User: The target is a HEPN domain protein from Bacteria, and the binder is a nanobody. Residues are numbered sequentially along each chain.

Target sequence: MSEQVEKWLLKAEHDLIVARNESKIEGAPTDVICFHCQQAVEKYLKAFLTHHQVDMRRTHNIAELLTLCIEKDRDFEELKKRRIYELTIYAVQVRYPDDFYIPSPEETTEALTMAEYTRAFVMRKLS

Starting binder sequence: EVQLVESGGGVVQPGGSLRLSCVASRITFPPLIMAWYRQTPGNQRDWLATIIISGTTKYADSVKGRFTVSRDNAKNTVYLQMNSLRPEDTALYYCRDLVNDYWGQGTLVTVSS

Here is the predicted structure of the unmutated complex.
């Protein structure tokens, strides 16, 4: 496993650790938890693409990363079926005129589930 | 590249109703966050409503209770149901993909006797 792949994985693990820990704290902002879930998923996909030497551009768009992953390994269609690309809504800055979107507890749990599933999926592919 | 096409505009009398549609095409993934805006001549575009892929909505105070945004994710279509229309609702209505920052070309709504 290359040094760059290990760096992506470490950064993804840090984001997921933050999301998990914040989810245990009463009153923690759900938007922050979901943002870190989105960040973790993006970095896990980048680790896979780096392992396969895919030239990827800096993006905030999980759908684009996932498309490249599917081209390399069709099993990534499973992540599309789990709708991980929807996590992008948590990374979009202030496109709402009034305020930030605040995820519900249910949306936050779903975001954590998506991130954990993606982690397990990618770690299996890299093992 | 995403293409957004609005339709359903027209002329309607005050108190009437109109339903606008916005169809997204040339997409691989459903649009995640869609919004409706309107514009009168000489003014900037005013935000009216937003809908995210889960169905959660937000409305500008000026239209709350009269306008309803909805979506059909199977058709990649977003709707704006406009009820109790007033002459001041006369405008060019746009849909926008907030994630990718695409705009449609607009559909004209005229509320007049």
């Amino acid at each position: 496993m290359s040094e760059q792949v290990e760096k992506w994985l470490l950064k993804a693990e840090h984001d997921l650790i933050v999301a998990r820990n914040e989810s245990k704290i009463e009153g923690a902002p759900t938007d922050v938890i979901c943002f870190h879930c989105q960040q973790a998923v993006e970095k896990y996909l980048k680790a896979f693409l780096t392992h396969h030497q895919v030239d990827m551009r800096r993006t905030h768009n999980i759908a684009e990363l996932l498309t490249l992953c599917i081209e390399k390994d069709r099993d990534f269609e499973e992540l599309k079926k789990r709708r991980i690309y929807e996590l992008t809504i948590y990374a979009v800055q202030v496109r709402y005129p009034d305020d930030f979107y605040i995820p519900s507890p249910e949306e936050t749990t779903e975001a954590l589930t998506m991130a954990e599933y993606t982690r397990a999926f990618v770690m299996r592919k890299l093992s | 590249e995403v293409q957004l096409v609005e339709s359903g505009g027209g002329v309607v009398q005050p108190g009437g109703s109109l339903r606008l549609s916005c169809v997204a095409s040339r997409i691989t993934f459903p649009p995640l966050i869609m919004a409706w805006y309107r514009q009168t001549p000489g003014n900037q575009r005013d935000w009216l409503a937003t809908i995210i892929i889960s169905g959660t909505t937000k409305y500008a105070d000026s239209v709350k209770g009269r306008f309803t945004v909805s979506r059909d994710n199977a058709k990649n279509t977003v709707y704006l149901q406009m009820n109790s229309l007033r002459p001041e609702d006369t405008a060019l209505y746009y849909c926008r993909d907030l994630v990718n920052d695409y705009w449609g070309q607009g559909t004209l709504v005229t509320v007049s006797s």

Nothing here was measured in a lab: the structures are computed, and each effect is called from a structure prediction model's own score for the interface. The first variant puts phenylalanine in place of Thr56, in the binder's CDR2. What happens?

Model: It ranks higher than the starting design and becomes the incumbent. Thr56 already rests against the target's Tyr101, and Phe56 keeps that partner. The likely gain is a broad aromatic surface against the tyrosine ring, where threonine offers only a small side chain. Binder Thr50 loses its contact with target Tyr96, evidently a tolerable cost.

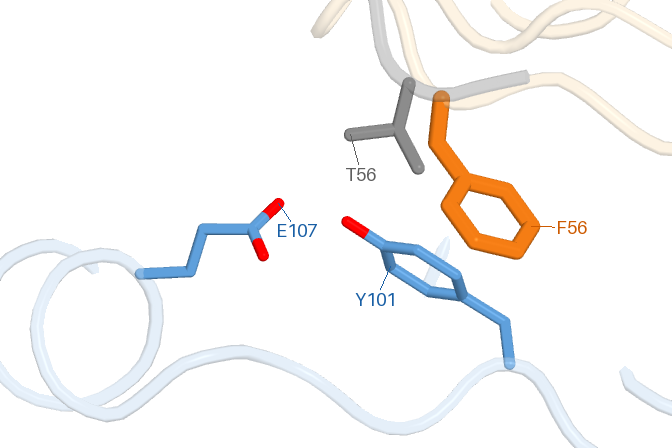
Phenylalanine (orange) in place of Thr56 (gray) on the binder, near target residues Tyr101 and Glu107 (blue). Here and below, any dashes link polar atoms that lie close in one sampled model; some don't hold up in repeat predictions, and the text doesn't count them.

User: With Phe56 in place, what does tyrosine in place of Val99, in CDR3, do?

Model: The variant ranks lower, so the incumbent stays. Val99 sits against target Thr88. Tyr99 keeps that contact, reaches Val92 and adds a hydrogen bond to Asn61, all on the target. Meanwhile binder Leu32 loses Tyr85, Glu86 and Ile89. Perhaps the larger side chain disturbs Leu32's packing, and one new polar contact doesn't make up for it.

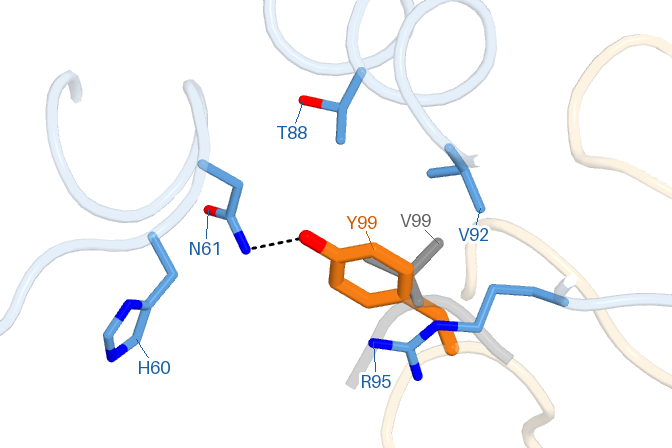
Tyrosine in place of Val99 on the binder, with target residues Asn61, Thr88 and Val92.

User: Next is a double change in CDR1: arginine in place of Pro30 and isoleucine in place of Leu32.

Model: Predicted affinity falls sharply, and neither mutation is kept. In the incumbent, Pro30 lies against target Tyr85, while Leu32 touches Tyr85, Glu86, Thr88 and Ile89. The model can't place either new side chain with confidence. Arginine brings charge and bulk to a spot where a compact, nonpolar residue had fitted, which may hurt, but the pair can't be separated here.

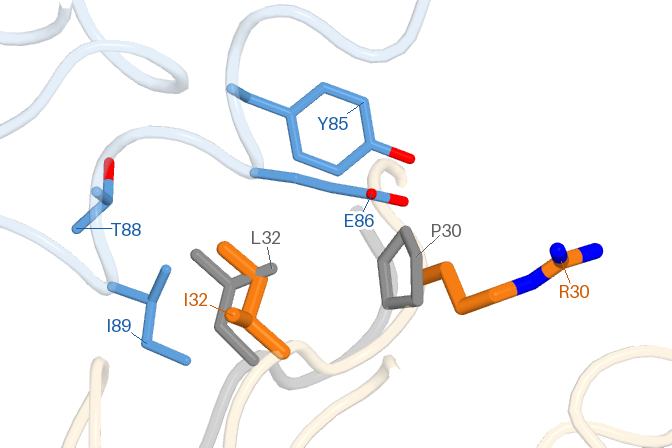
Arginine in place of Pro30 and isoleucine in place of Leu32 on the binder, with target residues Tyr85, Glu86, Thr88 and Ile89.

User: What about lysine in place of Phe29, in CDR1, together with glutamate in place of Leu98, in CDR3?

Model: This variant comes out far behind in the prediction, and the incumbent is unchanged. Phe29 is nestled among the target's Ala63, Leu66, Lys80 and Tyr85; Leu98 makes only slight contact with Arg95. Neither replacement gets a reliable position. Lysine gives up an aromatic ring and would bring positive charge near the target's Lys80, a plausible problem, though the share due to Glu98 is unknown.

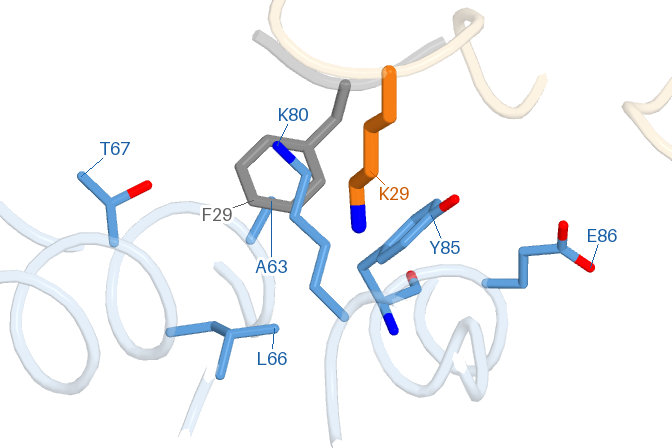
Lysine in place of Phe29 on the binder, laid onto the earlier design's pose, with target residues Ala63, Leu66, Lys80 and Tyr85.

User: Now tyrosine in place of Leu32 and glutamine in place of Val99, one in CDR1 and one in CDR3.

Model: The predicted effect is strongly negative, and both mutations are dropped. Leu32 had its four target neighbors, Tyr85, Glu86, Thr88 and Ile89, and Val99 had Thr88. The model is unsure where both new side chains go. Each mutation adds polarity at a nonpolar contact, which may be the trouble, but the two were not tested apart.

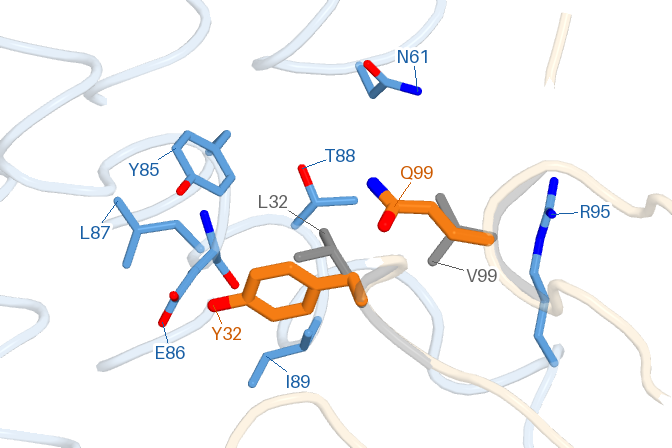
Tyrosine in place of Leu32 and glutamine in place of Val99 on the binder, laid onto the earlier design's pose, with target residues Asn61, Tyr85, Thr88 and Ile89.

User: Consider tyrosine in place of Ile33, in CDR1, with glutamate in place of Asp101, in CDR3.

Model: This pair is predicted to strengthen binding, and both mutations join the incumbent. Ile33 touches target Ile89 and Val92. Tyr33 keeps both, adds Gln93 and forms a hydrogen bond to Asp99. Asp101 had no steady partner on the target, whereas Glu101, with its longer side chain, forms a salt bridge with Arg95. Both changes look useful, but this result can't divide the credit.

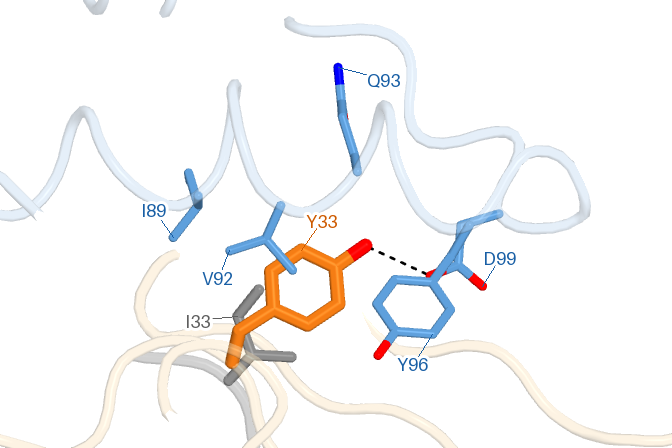
Tyrosine in place of Ile33 on the binder, with target residues Ile89, Val92, Gln93 and Asp99.

User: On that new incumbent, what does phenylalanine in place of Leu32 do by itself?

Model: It ranks far lower, and Leu32 remains. Phe32 still meets target Tyr85 and Thr88 and picks up Ala63, but loses Glu86. Around it, Pro30 lets go of Tyr85, and Tyr33 loses its contact with Gln93 and swaps its side-chain hydrogen bond with Asp99 for one to that residue's backbone. A bulkier ring may simply fit this site poorly, pushing its neighbors out of place.

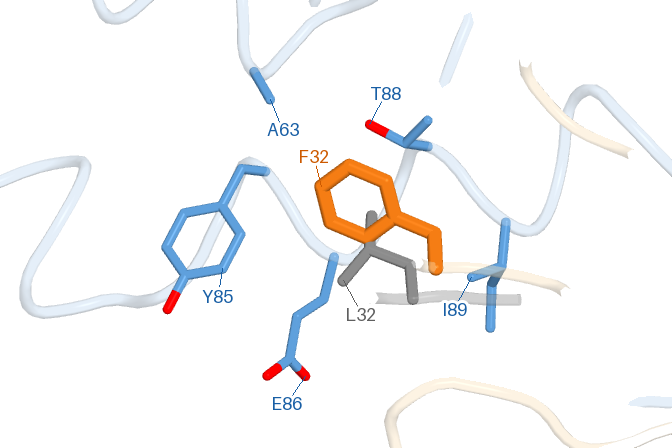
Phenylalanine in place of Leu32 on the binder, with target residues Ala63, Tyr85, Glu86 and Thr88.

User: And methionine in place of Leu98, in CDR3?

Model: The prediction barely moves, so the incumbent stands. Leu98 lies against target Tyr96, and its backbone hydrogen-bonds to Arg95. Met98 preserves both, and its backbone also bonds to Tyr96. One flexible, nonpolar side chain has replaced another, which probably explains the near tie.

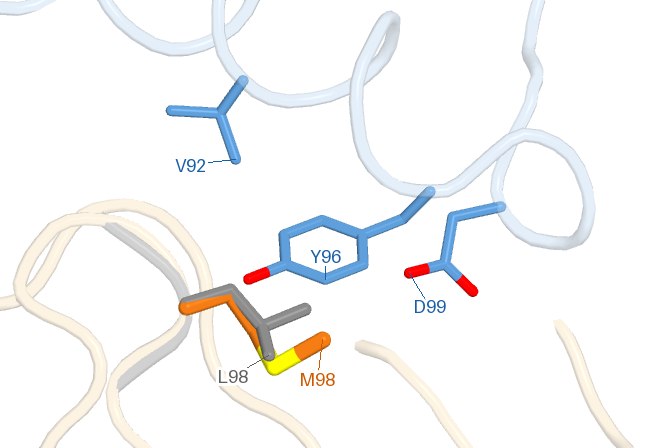
Methionine in place of Leu98 on the binder, with target residues Val92, Tyr96 and Asp99.

User: Try leucine in place of Ser54, in CDR2, plus arginine in place of Asn100, in CDR3.

Model: The variant comes out behind in the prediction and is set aside. Ser54 and Asn100 hydrogen-bond to target Tyr101 and Asn61, respectively. Leu54 instead lies against Ile89 and Glu107, and Arg100 finds no lasting partner. Both original hydrogen bonds vanish, a likely reason for the drop, though either mutation could be the main cause.

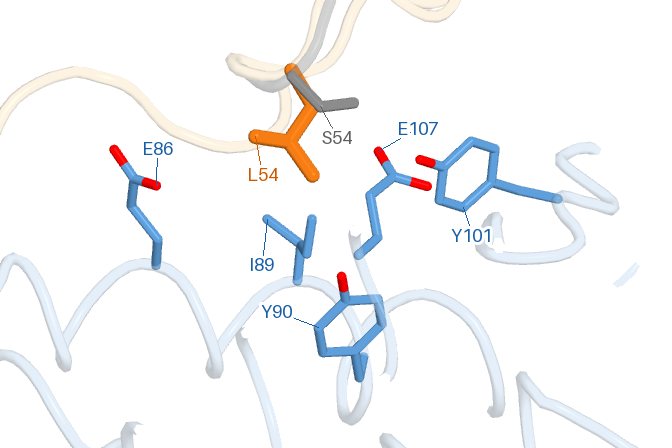
Leucine in place of Ser54 on the binder, with target residues Ile89, Tyr101 and Glu107.

User: What does lysine in place of Tyr33 do, in CDR1?

Model: Predicted affinity falls a long way, and Tyr33 stays. Lys33 does form a salt bridge with target Asp99, but the contacts with Ile89, Val92 and Gln93 disappear. Binder Val99 also loses Asn61 and Val92. It seems that charge pairing alone can't replace a side chain that combines an aromatic surface with a polar group.

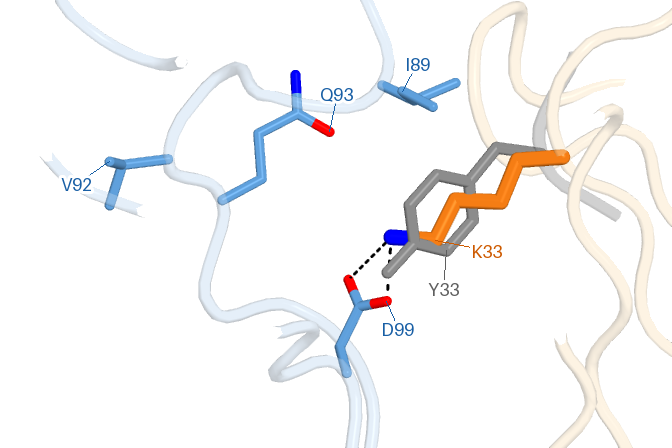
Lysine in place of Tyr33 on the binder, with target residues Ile89, Val92, Gln93 and Asp99.

User: Then asparagine in place of Ser54, in CDR2?

Model: It lands about level with the incumbent, which is retained. Asn54 keeps the hydrogen bond to target Tyr101 and adds one to Glu107. Elsewhere, Thr50 gains a hydrogen bond to Asp99, and Ile52 reaches Ile89. The contact list grows without a matching rise in rank, and the contacts don't explain why.

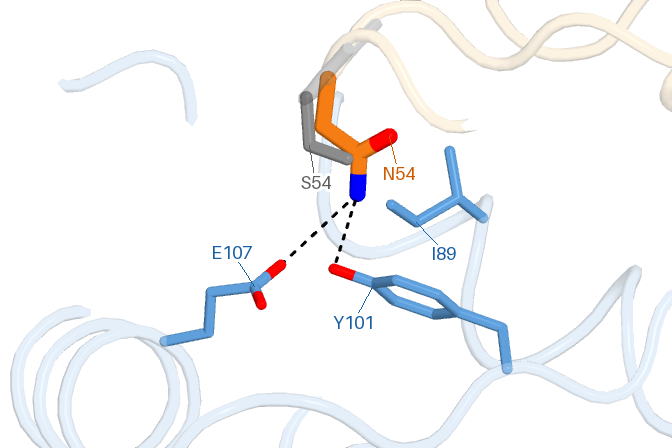
Asparagine in place of Ser54 on the binder, with target residues Ile89, Tyr101 and Glu107.

User: Back to CDR3: lysine in place of Leu98.

Model: This mutation ranks higher and enters the incumbent. Lys98 keeps leucine's contact with target Tyr96 and its backbone hydrogen bond to Arg95, then adds a salt bridge with Asp99. That opposite-charge pairing is the likeliest source of the gain, since uncharged methionine made no real difference here. Val99 loses its contact with Asn61 and its backbone bond to Arg95, but the balance is still favorable.

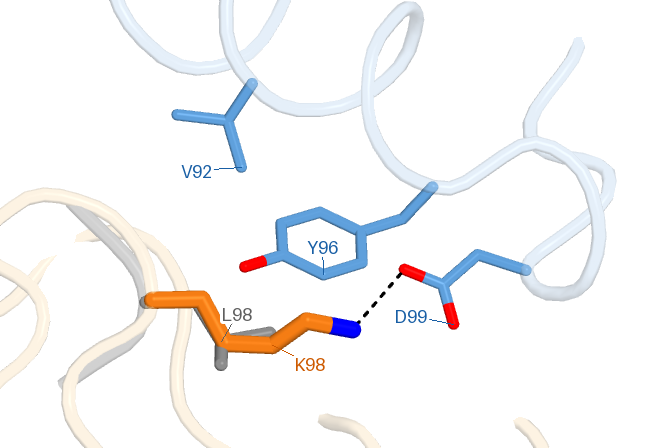
Lysine in place of Leu98 on the binder, with target residues Tyr96 and Asp99.

User: With Lys98 included, how do aspartate in place of Ile53 and leucine in place of Phe56 fare, both in CDR2?

Model: Together they are predicted to weaken binding severely, so neither is adopted. Asp53 still touches target Glu86, but now sets one negative charge close to another. Leu56 still meets Tyr101, without an aromatic ring. Ser54 also loses its hydrogen bond to Tyr101. The like charges are a reasonable suspect, but the loss can't be pinned on one mutation.

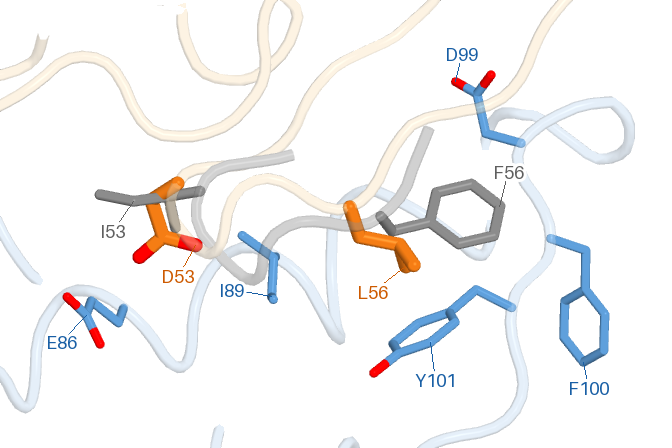
Aspartate in place of Ile53 and leucine in place of Phe56 on the binder, with target residues Glu86 and Tyr101.

User: What if threonine takes the place of Tyr33?

Model: The variant ranks far lower, and the incumbent holds. Tyr33 touches target Ile89, Val92, Gln93 and Asp99, and hydrogen-bonds to Asp99. Thr33 keeps only Val92. Threonine is polar too, but is probably too small to cover the same surface.

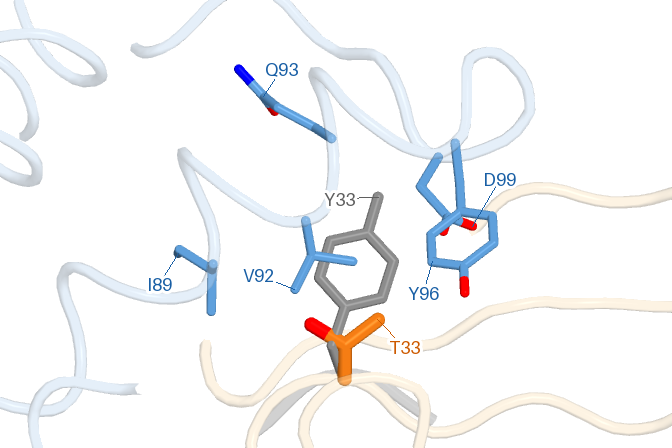
Threonine in place of Tyr33 on the binder, with target residues Ile89, Val92, Gln93 and Asp99.

User: Next, tyrosine in place of Phe29 with phenylalanine in place of Leu32, both in CDR1.

Model: The predicted effect is heavily negative, and the incumbent keeps both original residues. Tyr29 holds on to target Ala63 and gains a hydrogen bond to Thr67, but loses Leu66, Lys80 and Tyr85. Phe32 gives up Glu86, as it did when tested alone. That earlier large drop makes Phe32 a likely contributor; what Tyr29 does on its own stays open.

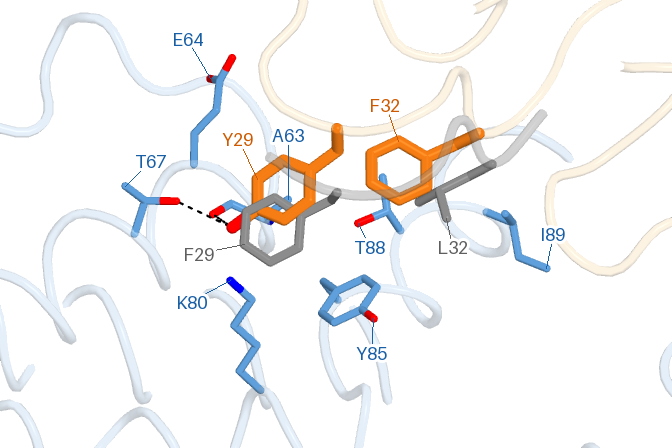
Tyrosine in place of Phe29 and phenylalanine in place of Leu32 on the binder, with target residues Ala63, Thr67, Lys80 and Tyr85.

User: And proline in place of Tyr33?

Model: It falls far behind in the prediction, leaving the incumbent as it was. The model has no trustworthy placement for Pro33, so none of tyrosine's contacts can be counted on. Proline has neither an aromatic ring nor a polar side-chain group, which probably leaves it unable to stand in for tyrosine.

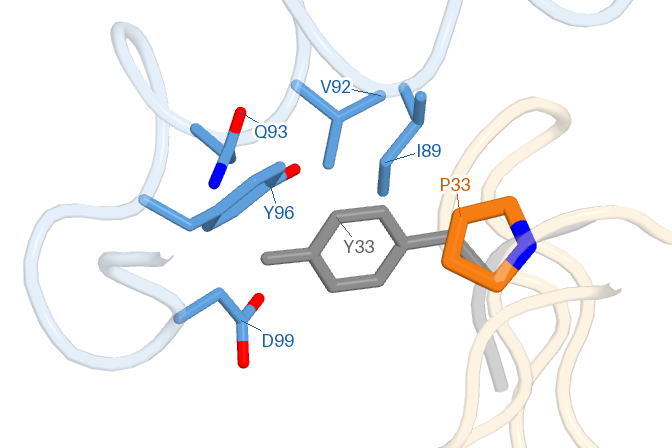
Proline in place of Tyr33 on the binder, with target residues Ile89, Val92, Gln93 and Asp99.

User: What about phenylalanine in place of Glu101, in CDR3?

Model: It ranks lower, and Glu101 is kept. Glu101 has a salt bridge with target Arg95 and a hydrogen bond to Tyr96; Phe101 only grazes those two residues. Binder Arg96 also loses its contacts with Tyr96. Losing the negative charge opposite Arg95 is the probable reason.

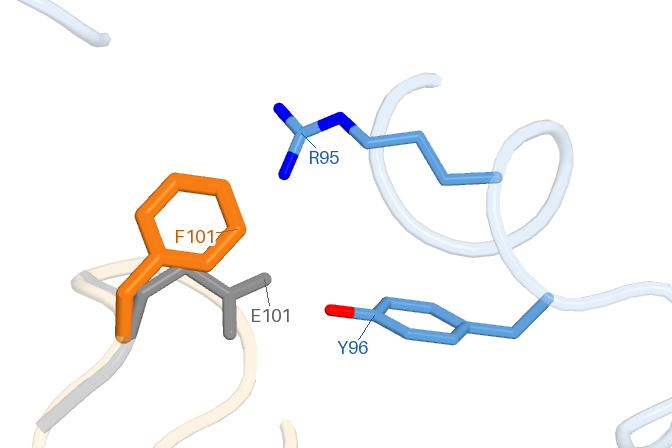
Phenylalanine in place of Glu101 on the binder, with target residues Arg95 and Tyr96.

User: So which design is the overall best, and how does it compare with the start?

Model: It is the incumbent carrying Phe56, Tyr33, Glu101 and Lys98, and it ranks far higher than the starting design.

Final binder sequence: EVQLVESGGGVVQPGGSLRLSCVASRITFPPLYMAWYRQTPGNQRDWLATIIISGFTKYADSVKGRFTVSRDNAKNTVYLQMNSLRPEDTALYYCRDKVNEYWGQGTLVTVSS

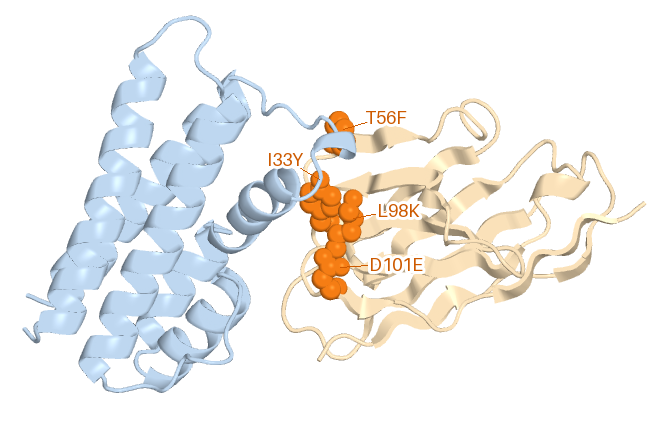
The whole final complex, with the target in pale blue, the binder in pale orange and the side chains that differ from the start as orange spheres.

User: What does this target want from a binder?

Model: The predictions favor a nonpolar CDR1 core, with polar and charged partners around it. Phe29 and Leu32 fill the surface around target Ala63, Leu66, Lys80, Tyr85 and Glu86. Every variant that changes Leu32 ranks far lower, although only phenylalanine was tested there alone. Pro30 and Phe29 were changed only in pairs, so keeping them is the cautious choice.

Position 33 favors tyrosine, which joins aromatic contact with Ile89 and Val92 to a hydrogen bond with Asp99. Lysine, threonine and proline each fall far short.

In CDR2, an aromatic residue at 56 suits Tyr101. Position 54 accepts serine or asparagine, both able to hydrogen-bond to Tyr101. Ile53 is best left nonpolar beside Glu86, though the evidence against aspartate comes from a pair.

In CDR3, a positive charge at 98 suits Asp99, and a negative one at 101 suits Arg95. Val99 is better left small and nonpolar: tyrosine ranks lower, and glutamine fails as part of a pair.

What to avoid is extra bulk at Leu32, like charges facing each other, and trading a well-packed side chain for a single new polar contact.